# Nanobody substitutions on a Paenibacillus DUF3024 domain-containing protein

A tryptophan sits second from the end of this target's chain, and the starting binder meets it with residues from two of its loops. Around that tryptophan the site is mixed: nonpolar side chains on strands and loops, a glutamate and an arginine on the strands, and helix residues that offer both charge and backbone for hydrogen bonding. The target is a DUF3024 domain-containing protein from Paenibacillus, and the binder is a nanobody, a single antibody domain that makes contact mainly through three loops, CDR1, CDR2 and CDR3.

Structures and outcomes on this page are all computed; nothing has been measured, and whether any of these designs really binds is unknown.

Target sequence: MDDFTKKRIMKIMDSYTQNKVPVHLKNQIKVSYKIRGNNVTLIEERQGYKSDIWVQMPVAQFRIDEKRKWKVYWQDSKNKWHFIDDIEPNEDFETQLKIVDEGHNGMFWG

Starting nanobody sequence: QVQLVESGGGLVQVGGSLRLSCVVSGSVSASQLMGWYRQAPGKRREMVADIIWRHLTFYAGSVKGRFTISRDNAKKTSYLQMNNVKPEDTGVYYCRLYKFGSYWGQGTQVTVSS

Here is the predicted structure of the unmutated complex.
């Protein structure tokens, strides 16, 4: 993705991930993101059995296509990503983030 | 817009059990933390239990192994199962929802009698 789009996504995701978990739990769980190429991955993290190790569990992946629309993907138990066909591709990243945040009928967050 | 209503408080004997319920009216999602706090007279409100995401739970050390938090997302409800209660468990129990800040219920009194 271009540098302008990447900076905008970073601003949105920095704010989202910093405000998702209450302060009293931030030493035990967190939400993070990674940007690689056209892909934005939302990640849930928790401390493992050793307190200095964080276990990362992907929640969702947002992929911008050649038409500048964001598609939402979920990861199965074999670490394969699948397009979610009942979430319409959309130019507005924040719309797609809101759908994931709200859980989409229990698909995300449990 | 969001209201939380606790129920199930009351008098319980030492070593007994009590189950608290909290129903959320309004919007709640699985991504949002639900919790229970308590306040004894003259003390600050303290965390008792939290539940987030795929039923990931956290407990205060003083209640671990005795209390169990659970939630039913379809019913927008959290539960606190209080077992083997002690006199120090006496206080007002508050339900919490963390959604762009915190929403609190009005509280339900739990009194542990010897």
């Amino acid at each position: 993705m271009d540098d302008f789009t990447k900076k905008r996504i970073m601003k949105i995701m920095d704010s989202y991930t910093q405000n998702k978990v209450p302060v009293h739990l931030k030493n035990q769980i967190k939400v993070s993101y990674k940007i690689r190429g056209n892909n934005v991955t939302l990640i849930e993290e928790r401390q493992g059995y050793k307190s200095d190790i964080w276990v990362q569990m992907p929640v969702a992946q947002f992929r911008i296509d050649e038409k500048r629309k964001w598609k939402v993907y979920w990861q199965d138990s074999k670490n394969k990503w699948h397009f979610i066909d009942d979430i319409e591709p959309n130019e507005d990243f924040e719309t797609q983030l809101k759908i994931v945040d709200e859980g989409h009928n229990g698909m995300f967050w449990g | 817009q969001v209201q939380l209503v606790e129920s199930g408080g009351g008098l319980v004997q030492v070593g007994g059990s009590l189950r608290l319920s909290c129903v959320v009216s309004g919007s709640v999602s699985a991504s949002q933390l639900m919790g229970w706090y308590r306040q004894a007279p003259g003390k600050r409100r303290e965390m008792v239990a939290d539940i987030i995401w795929r039923h990931l739970t956290f407990y205060a050390g003083s209640v671990k192994g005795r209390f169990t938090i659970s939630r039913d997302n379809a019913k927008k409800t959290s539960y606190l199962q209080m077992n083997n209660v002690k006199p120090e468990d006496t206080g007002v129990y508050y339900c919490r929802l963390y959604k762009f800040g915190s929403y609190w219920g009005q509280g339900t009194q739990v009194t542990v009698s010897s």

Numbering is sequential along each chain, not an antibody scheme. The tryptophan is W109 of the target. In the starting design, W53 of CDR2 lies against it and against I29, V31 and E44. R54 contacts W109 and G110, and S31 of CDR1 touches W109 while hydrogen-bonding to K20 and the backbone of D101. Each variant below is built on the running best, the design that leads at that point, and replaces it only if predicted to be better.

## D to S at position 50

The D to S variant at position 50 should, by prediction, bind the target less avidly than the running best, which here is the starting design. Position 50 is in CDR2, where the binder's D50 hydrogen-bonds to the target's H24. The model gives no trustworthy placement for S50, so its new contacts cannot be read. Serine is shorter and uncharged, which probably makes it a poorer partner for H24. D50 stays.

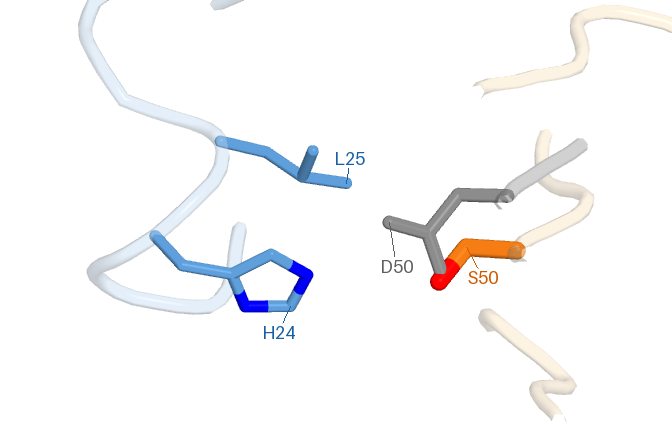
Close-up of D to S at position 50, with the old side chain in gray, the new one in orange, and target residues H24 and L25 in blue. The close-ups each come from a single predicted structure, whose polar contacts are dashed; a bond that most other predictions lack is treated as absent in the text.

## I to L at position 52

I to L at position 52, on the target: probable improvement. This CDR2 residue faces the nonpolar part of the site. I52 lies against the target's I29, while L52 reaches both L25 and I29. Nearby, W53 picks up a hydrogen bond to E44 and contact with K20, and D50 now touches L25. The two side chains are equally greasy but differently branched, so the gain plausibly comes from a better fit among nonpolar neighbors. L52 is carried forward.

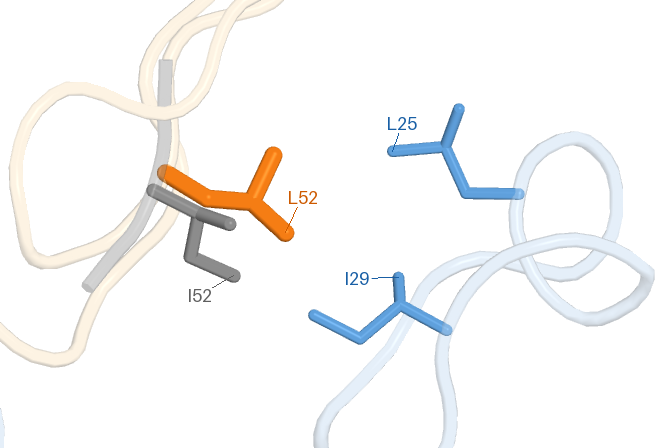
Close-up of I to L at position 52, with target residues L25 and I29.

## L to Y at position 56

In terms of binding the target, L to Y at position 56 presumably makes the binder superior to the running best. Also in CDR2, L56 rests only against the target's R46. Y56 touches I29, E44 and R46 and adds a hydrogen bond to E44. Tyrosine offers both an aromatic ring and a hydroxyl, which likely suits a spot where nonpolar and charged residues meet. W53 also gains contact with V21, and R54 no longer sits close to the like-charged R46. Y56 is carried forward.

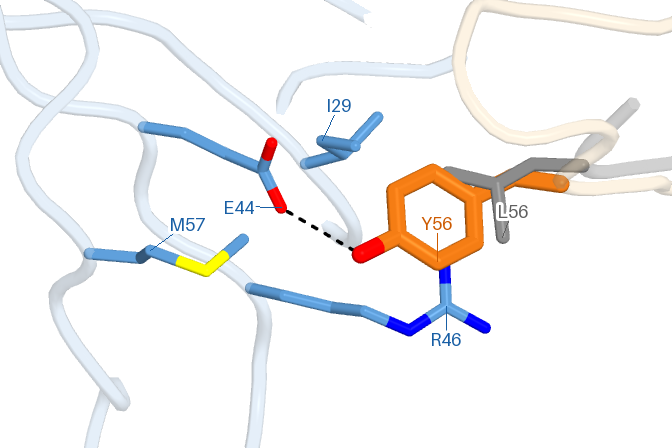
Close-up of L to Y at position 56, with target residues I29, E44, R46 and M57.

## R to I at position 54

In the presence of R to I at position 54, binding to the target appears strongly diminished in the prediction. R54, in CDR2, forms a salt bridge with the target's E44 and lies against M57 and G110. I54 still touches G110 and shares a backbone-to-backbone hydrogen bond with W109, but an uncharged side chain cannot replace the salt bridge, which is the likely reason for the loss. S31 gains a hydrogen bond to D101, evidently without making up the difference. R54 stays.

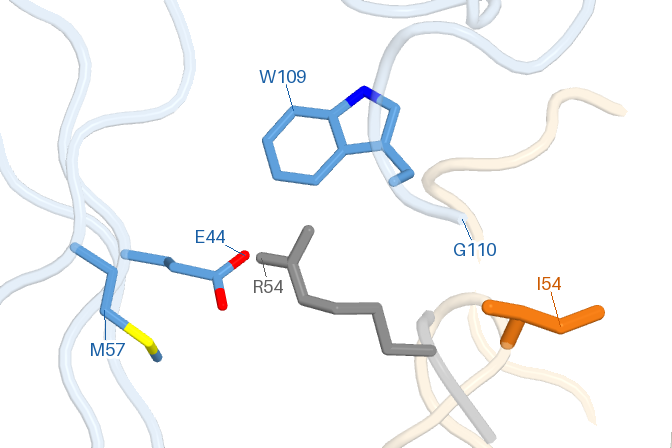
Close-up of R to I at position 54, with target residues E44, M57, W109 and G110.

## R to V at position 54

The R to V variant at position 54 should bind the target far less avidly than the running best, according to the prediction. The starting point is the same: R54 pairs with the target's E44 and contacts M57 and G110. For V54 the model settles on no reliable placement, so there are no new contacts to compare. Valine is short and uncharged, and losing the positive charge opposite E44 again seems the simplest explanation. R54 stays.

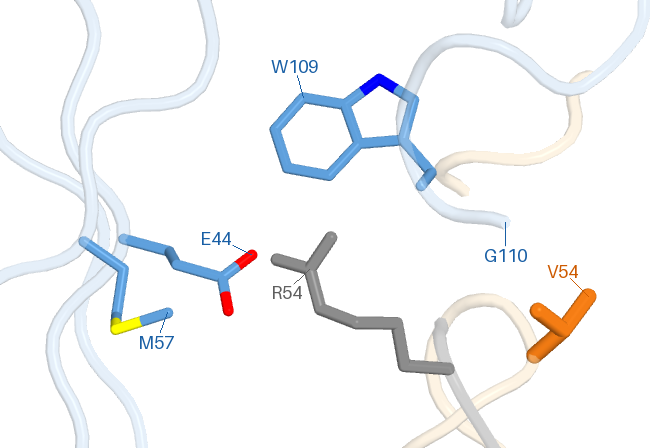
Close-up of R to V at position 54, with target residues E44, M57, W109 and G110.

## S to F at position 31

S to F at position 31, on the target: probable wash. S31, in CDR1, looks busy: its backbone and side chain both hydrogen-bond to the target's K20, its side chain also bonds to the backbone of D101, and it touches W109. F31 holds none of these contacts reliably. Elsewhere, the binder's K99 forms a salt bridge with D101 and Y98 moves against H24, while S29 and Y98 each lose a hydrogen bond to target backbone. These new contacts may offset the losses. With no predicted gain, S31 stays.

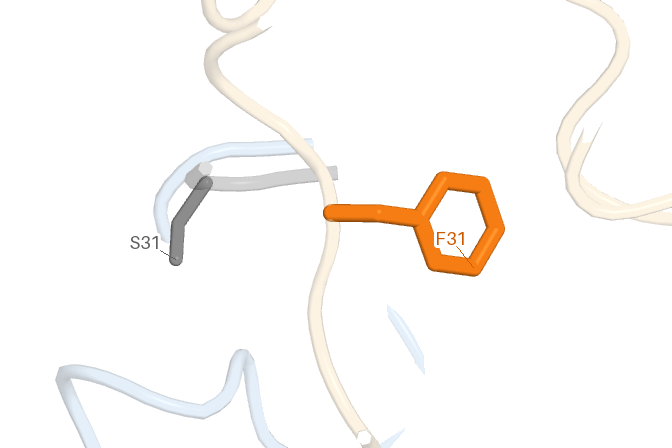
Close-up of S to F at position 31, with the old binder laid onto the new pose and no target residue close enough to be drawn.

## Y to V at position 98

In terms of binding the target, Y to V at position 98 presumably makes the binder far inferior to the running best. Y98 is in CDR3, where its side chain hydrogen-bonds to the backbone of the target's N19 and lies against K20, V21 and P22. V98 keeps no dependable contact with the target. Valine has neither an aromatic ring nor a polar group, so it probably cannot fill the same role. F100 gains contact with the target's K98, but that does not rescue the prediction. Y98 stays.

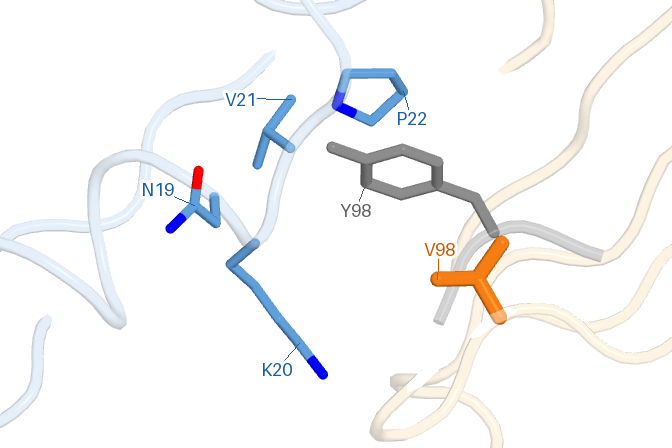
Close-up of Y to V at position 98, with target residues N19, K20, V21 and P22.

## L to T at position 33

In the presence of L to T at position 33, binding to the target appears enhanced in the prediction. This CDR1 residue touches the target's P22 both before and after the substitution, so its own contact does not explain the result. Around it, S29 switches its hydrogen bond from the backbone of D101 to that of E102, Q32 gains one to D101, and S31 loses one to K20. Threonine combines a hydroxyl with a methyl group, which may suit this spot, though the contacts leave the cause open. T33 is carried forward.

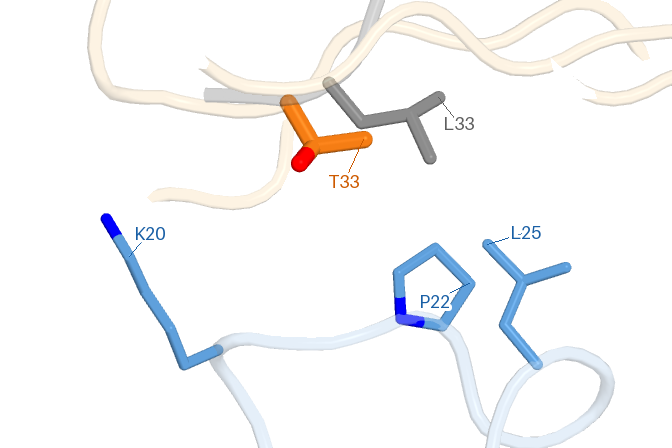
Close-up of L to T at position 33, with target residues K20, P22 and L25.

## Y to H at position 98

The Y to H variant at position 98 should bind the target just as the running best does, as far as the prediction can tell. In the current pose, Y98 rests against the target's P22. H98 touches V21 and P22 and hydrogen-bonds to the backbone of N19. Against that, S29 loses its hydrogen bond to the backbone of E102 and Q32 loses its bond to D101. Histidine is also aromatic and polar, which may be why it is tolerated here. Y98 stays.

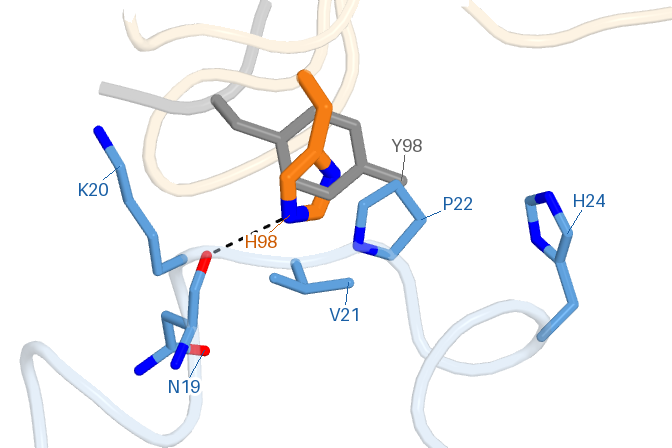
Close-up of Y to H at position 98, with target residues N19, K20, V21, P22 and H24.

## R to Y at position 54

R to Y at position 54, on the target: probable impairment, and a large one. R54 holds its salt bridge with the target's E44 and adds a side-chain hydrogen bond to the backbone of G110. Y54 lies against W109 and G110 and shares a backbone-to-backbone hydrogen bond with W109. Size and aromaticity therefore do not seem to be enough here; the missing positive charge opposite E44 is the likely problem. S31 gains hydrogen bonds to K20 and D101, yet the prediction still falls. R54 stays.

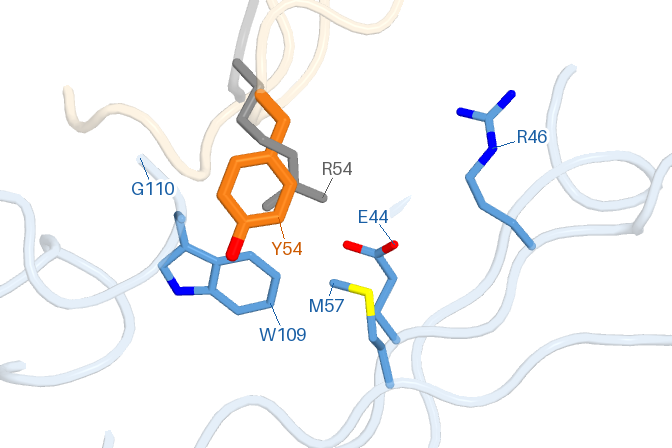
Close-up of R to Y at position 54, with target residues E44, R46, M57, W109 and G110.

## R to A at position 54 with F to L at position 58

In terms of binding the target, R to A at position 54 together with F to L at position 58 presumably makes the binder far inferior to the running best. Both residues are in CDR2. R54 pairs with the target's E44 and hydrogen-bonds to the backbone of G110, while F58 lies against L25 and Q28. Neither new side chain is placed reliably. Alanine removes the charge that faces E44, a likely contributor, but leucine also removes an aromatic ring, and the pair does not separate the two effects. R54 and F58 stay.

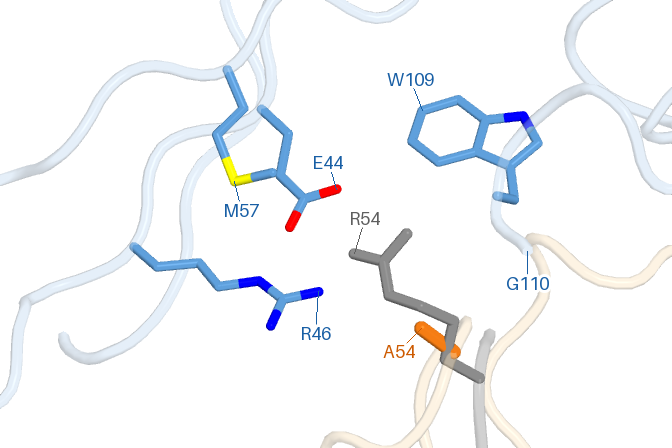
Close-up of R to A at position 54, with target residues E44, R46, M57, W109 and G110.

## R to Y at position 96

In the presence of R to Y at position 96, binding to the target appears enhanced in the prediction. R96, in CDR3, has no lasting contact with the target. Y96 makes only light contact with P22 and H24, and the binder's Y37, a framework residue, gains a hydrogen bond to H24. S29 and S31 recover bonds to the backbone of D101 and to K20, while Q32 loses its bond to D101. An aromatic side chain may simply suit the area near P22 and H24 better than a charged one. Y96 is carried forward.

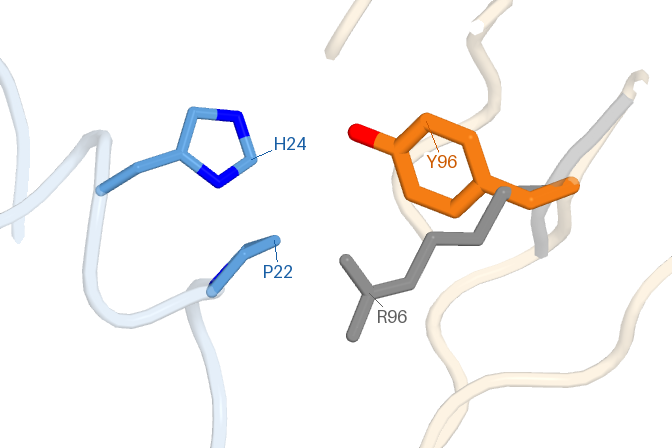
Close-up of R to Y at position 96, with the old binder laid onto the new pose and target residues P22 and H24.

## S to P at position 31 with Y to D at position 96

The variant with S to P at position 31 and Y to D at position 96 should bind the target far less avidly than the running best, again by prediction. S31 hydrogen-bonds to the target's K20 and D101 and touches W109; P31 holds none of this. D96 also loses the light contact Y96 makes with P22 and H24, and Y37 loses its hydrogen bond to H24. F31 gave up similar contacts at little predicted cost, so those losses alone are a weak explanation. Proline's rigidity or the new negative charge may matter, but the pair cannot say which. S31 and Y96 stay.

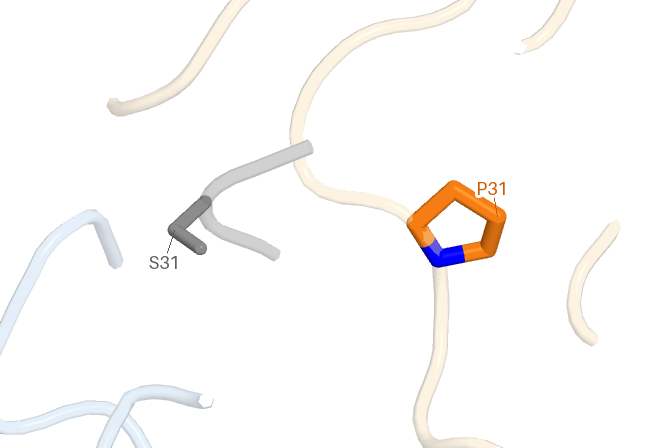
Close-up of S to P at position 31, with the old binder laid onto the new pose and no target residue close enough to be drawn.

## R to M at position 54

R to M at position 54, on the target: probable impairment, again a large one. M54 keeps much of what R54 has: contact with the target's W109 and G110, and the backbone-to-backbone hydrogen bond with W109. It loses the salt bridge with E44 and the side-chain hydrogen bond to the backbone of G110. Methionine is long but uncharged, so length without charge does not appear to be enough. Y37 also loses its contacts with H24, and L52 its contact with L25. R54 stays.

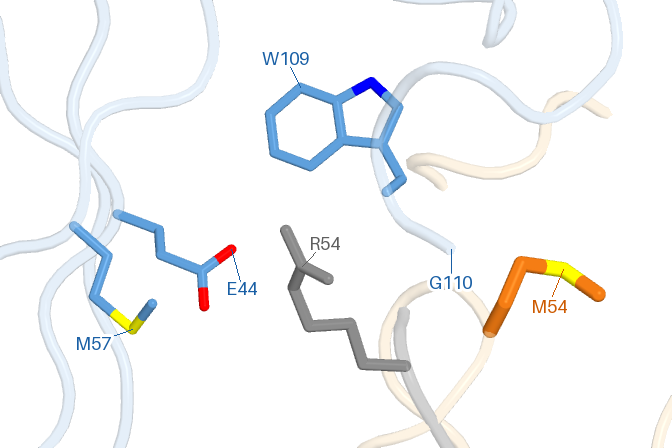
Close-up of R to M at position 54, with target residues E44, M57, W109 and G110.

## F to R at position 100

In terms of binding the target, F to R at position 100 presumably leaves the binder on par with the running best. F100, in CDR3, lies against the target's Y16, N19 and D101. R100 stays in contact with N19 and hydrogen-bonds to S15. One modest set of contacts replaces another, which may be why the prediction hardly moves. F100 stays.

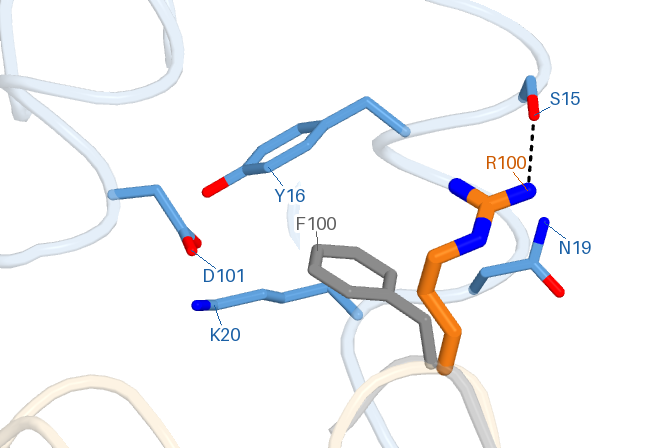
Close-up of F to R at position 100, with target residues S15, Y16, N19, K20 and D101.

## T to S at position 33

In the presence of T to S at position 33, binding to the target appears diminished in the prediction. Both T33 and S33 touch the target's P22, and no other contact is seen to change. The substitution removes one methyl group and keeps the hydroxyl, so a small loss of nonpolar surface beside P22 is a reasonable guess, though the contacts themselves do not show it. T33 stays.

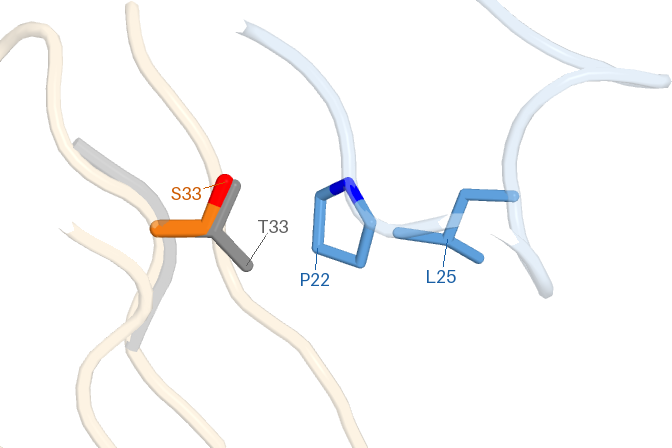
Close-up of T to S at position 33, with target residues P22 and L25.

## F to N at position 100

The F to N variant at position 100 should bind the target just as the running best does, by prediction. F100 lies against the target's Y16, N19 and D101, whereas N100 makes only slight contact with N19. Most of the aromatic contact disappears without a visible penalty, which suggests that this position contributes little to the predicted outcome. F100 stays.

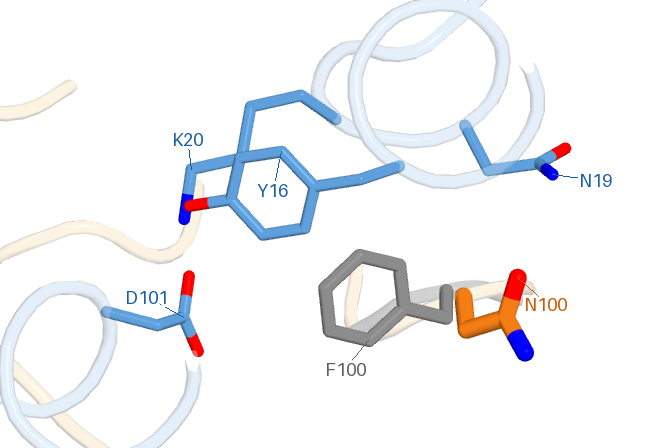
Close-up of F to N at position 100, with target residues Y16, N19, K20 and D101.

## L to R at position 52 with F to Y at position 58

L to R at position 52 with F to Y at position 58, on the target: probable impairment, and a large one. L52 lies against the target's L25 and I29, and F58 against L25, Q28 and I29. Neither replacement is placed reliably. Putting a charged side chain among nonpolar residues is a likely cause, but the two substitutions arrive together and this variant does not isolate either. L52 and F58 stay.

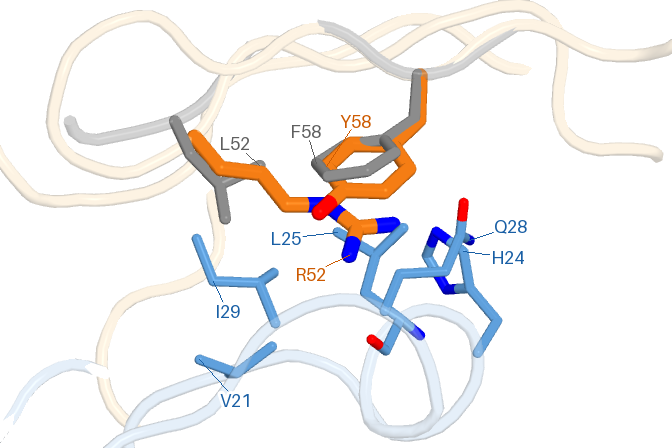
Close-up of L to R at position 52 and F to Y at position 58, with the variant laid onto the earlier design's pose and target residues V21, H24, L25, Q28 and I29.

## F to Y at position 58 with Y to W at position 98

In terms of binding the target, F to Y at position 58 together with Y to W at position 98 presumably makes the binder superior to the running best. Y58 keeps the contacts F58 has with the target's L25, Q28 and I29. W98 keeps the side-chain hydrogen bond to the backbone of N19 and the contacts with V21 and P22, but not the one with K20. Tryptophan's larger aromatic surface may help, yet the contacts show no clear gain and the pair leaves the credit shared. Y58 and W98 are both carried forward.

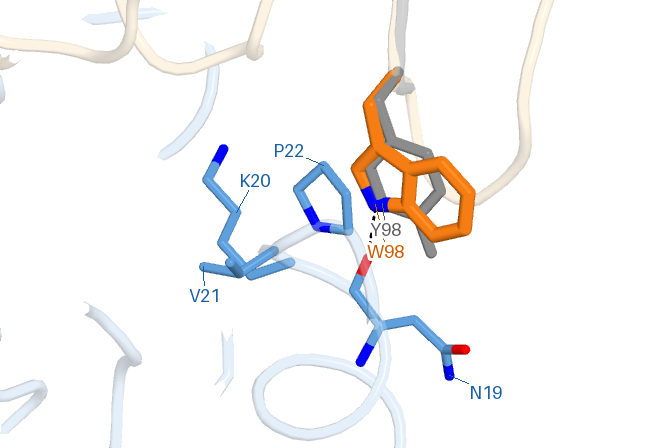
Close-up of Y to W at position 98, with target residues N19, K20, V21 and P22.

## The overall best design

The overall best is this last variant, which combines L33T, I52L, L56Y, F58Y, R96Y and Y98W. It is predicted to bind far better than the starting design, and the model is confident in its interface.

Final nanobody sequence: QVQLVESGGGLVQVGGSLRLSCVVSGSVSASQTMGWYRQAPGKRREMVADILWRHYTYYAGSVKGRFTISRDNAKKTSYLQMNNVKPEDTGVYYCYLWKFGSYWGQGTQVTVSS

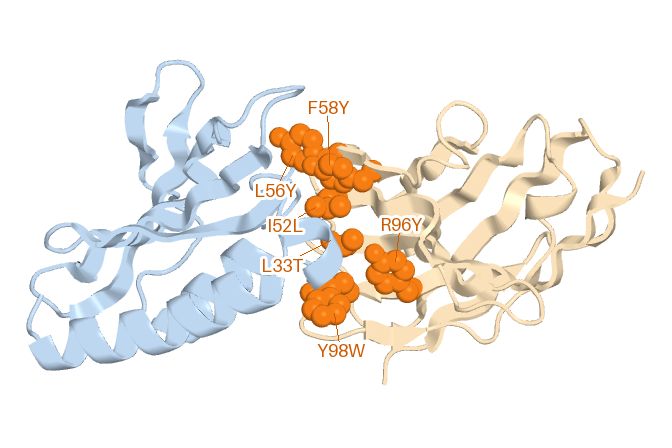
The whole final complex, with the target in pale blue, the binder in pale orange, and the side chains that differ from the start shown as orange spheres.

## What this target wants from a binder

The predictions favor a CDR2 that carries most of the interface. Position 54 gives the most consistent lesson: arginine is kept against isoleucine, valine, tyrosine and methionine, each far worse alone, and against alanine in a pair. A positive charge near the target's E44 is the likely reason. In the final pose, however, R54 is seen contacting M57 and G110 and hydrogen-bonding to the backbone of W109 and G110, with no salt bridge listed, so its value may not rest on charge alone.

Next to it, position 52 favors a nonpolar side chain against L25 and I29, with leucine ahead of isoleucine; arginine there is suspect, though it was tried only in a pair. Position 56 favors tyrosine, which can touch I29 and R46 and hydrogen-bond to E44. Position 50 favors aspartate over serine beside H24. Position 58 accepts tyrosine in the best design, but its separate effect is unknown.

In CDR3, position 98 favors an aromatic side chain near N19, V21 and P22. Tyrosine and histidine are predicted to be equivalent, valine is far worse, and tryptophan appears in the best design without having been tested alone. Position 96 favors tyrosine over arginine, while aspartate remains unresolved because it came with a second substitution. Position 100 tolerates phenylalanine, arginine and asparagine alike, so it is a reasonable place to change for other reasons.

In CDR1, position 33 favors threonine over both leucine and serine beside P22. Position 31 is a caution against reading contacts too literally: serine makes many, yet phenylalanine loses them at no clear predicted cost. Proline there is best avoided until it is tested alone.

Overall, the predictions favor keeping the arginine at 54, nonpolar and aromatic side chains over the L25, I29 and P22 surface, and polar groups where they can reach E44 and H24. They argue against uncharged replacements at 54 and against losing the aromatic ring at 98.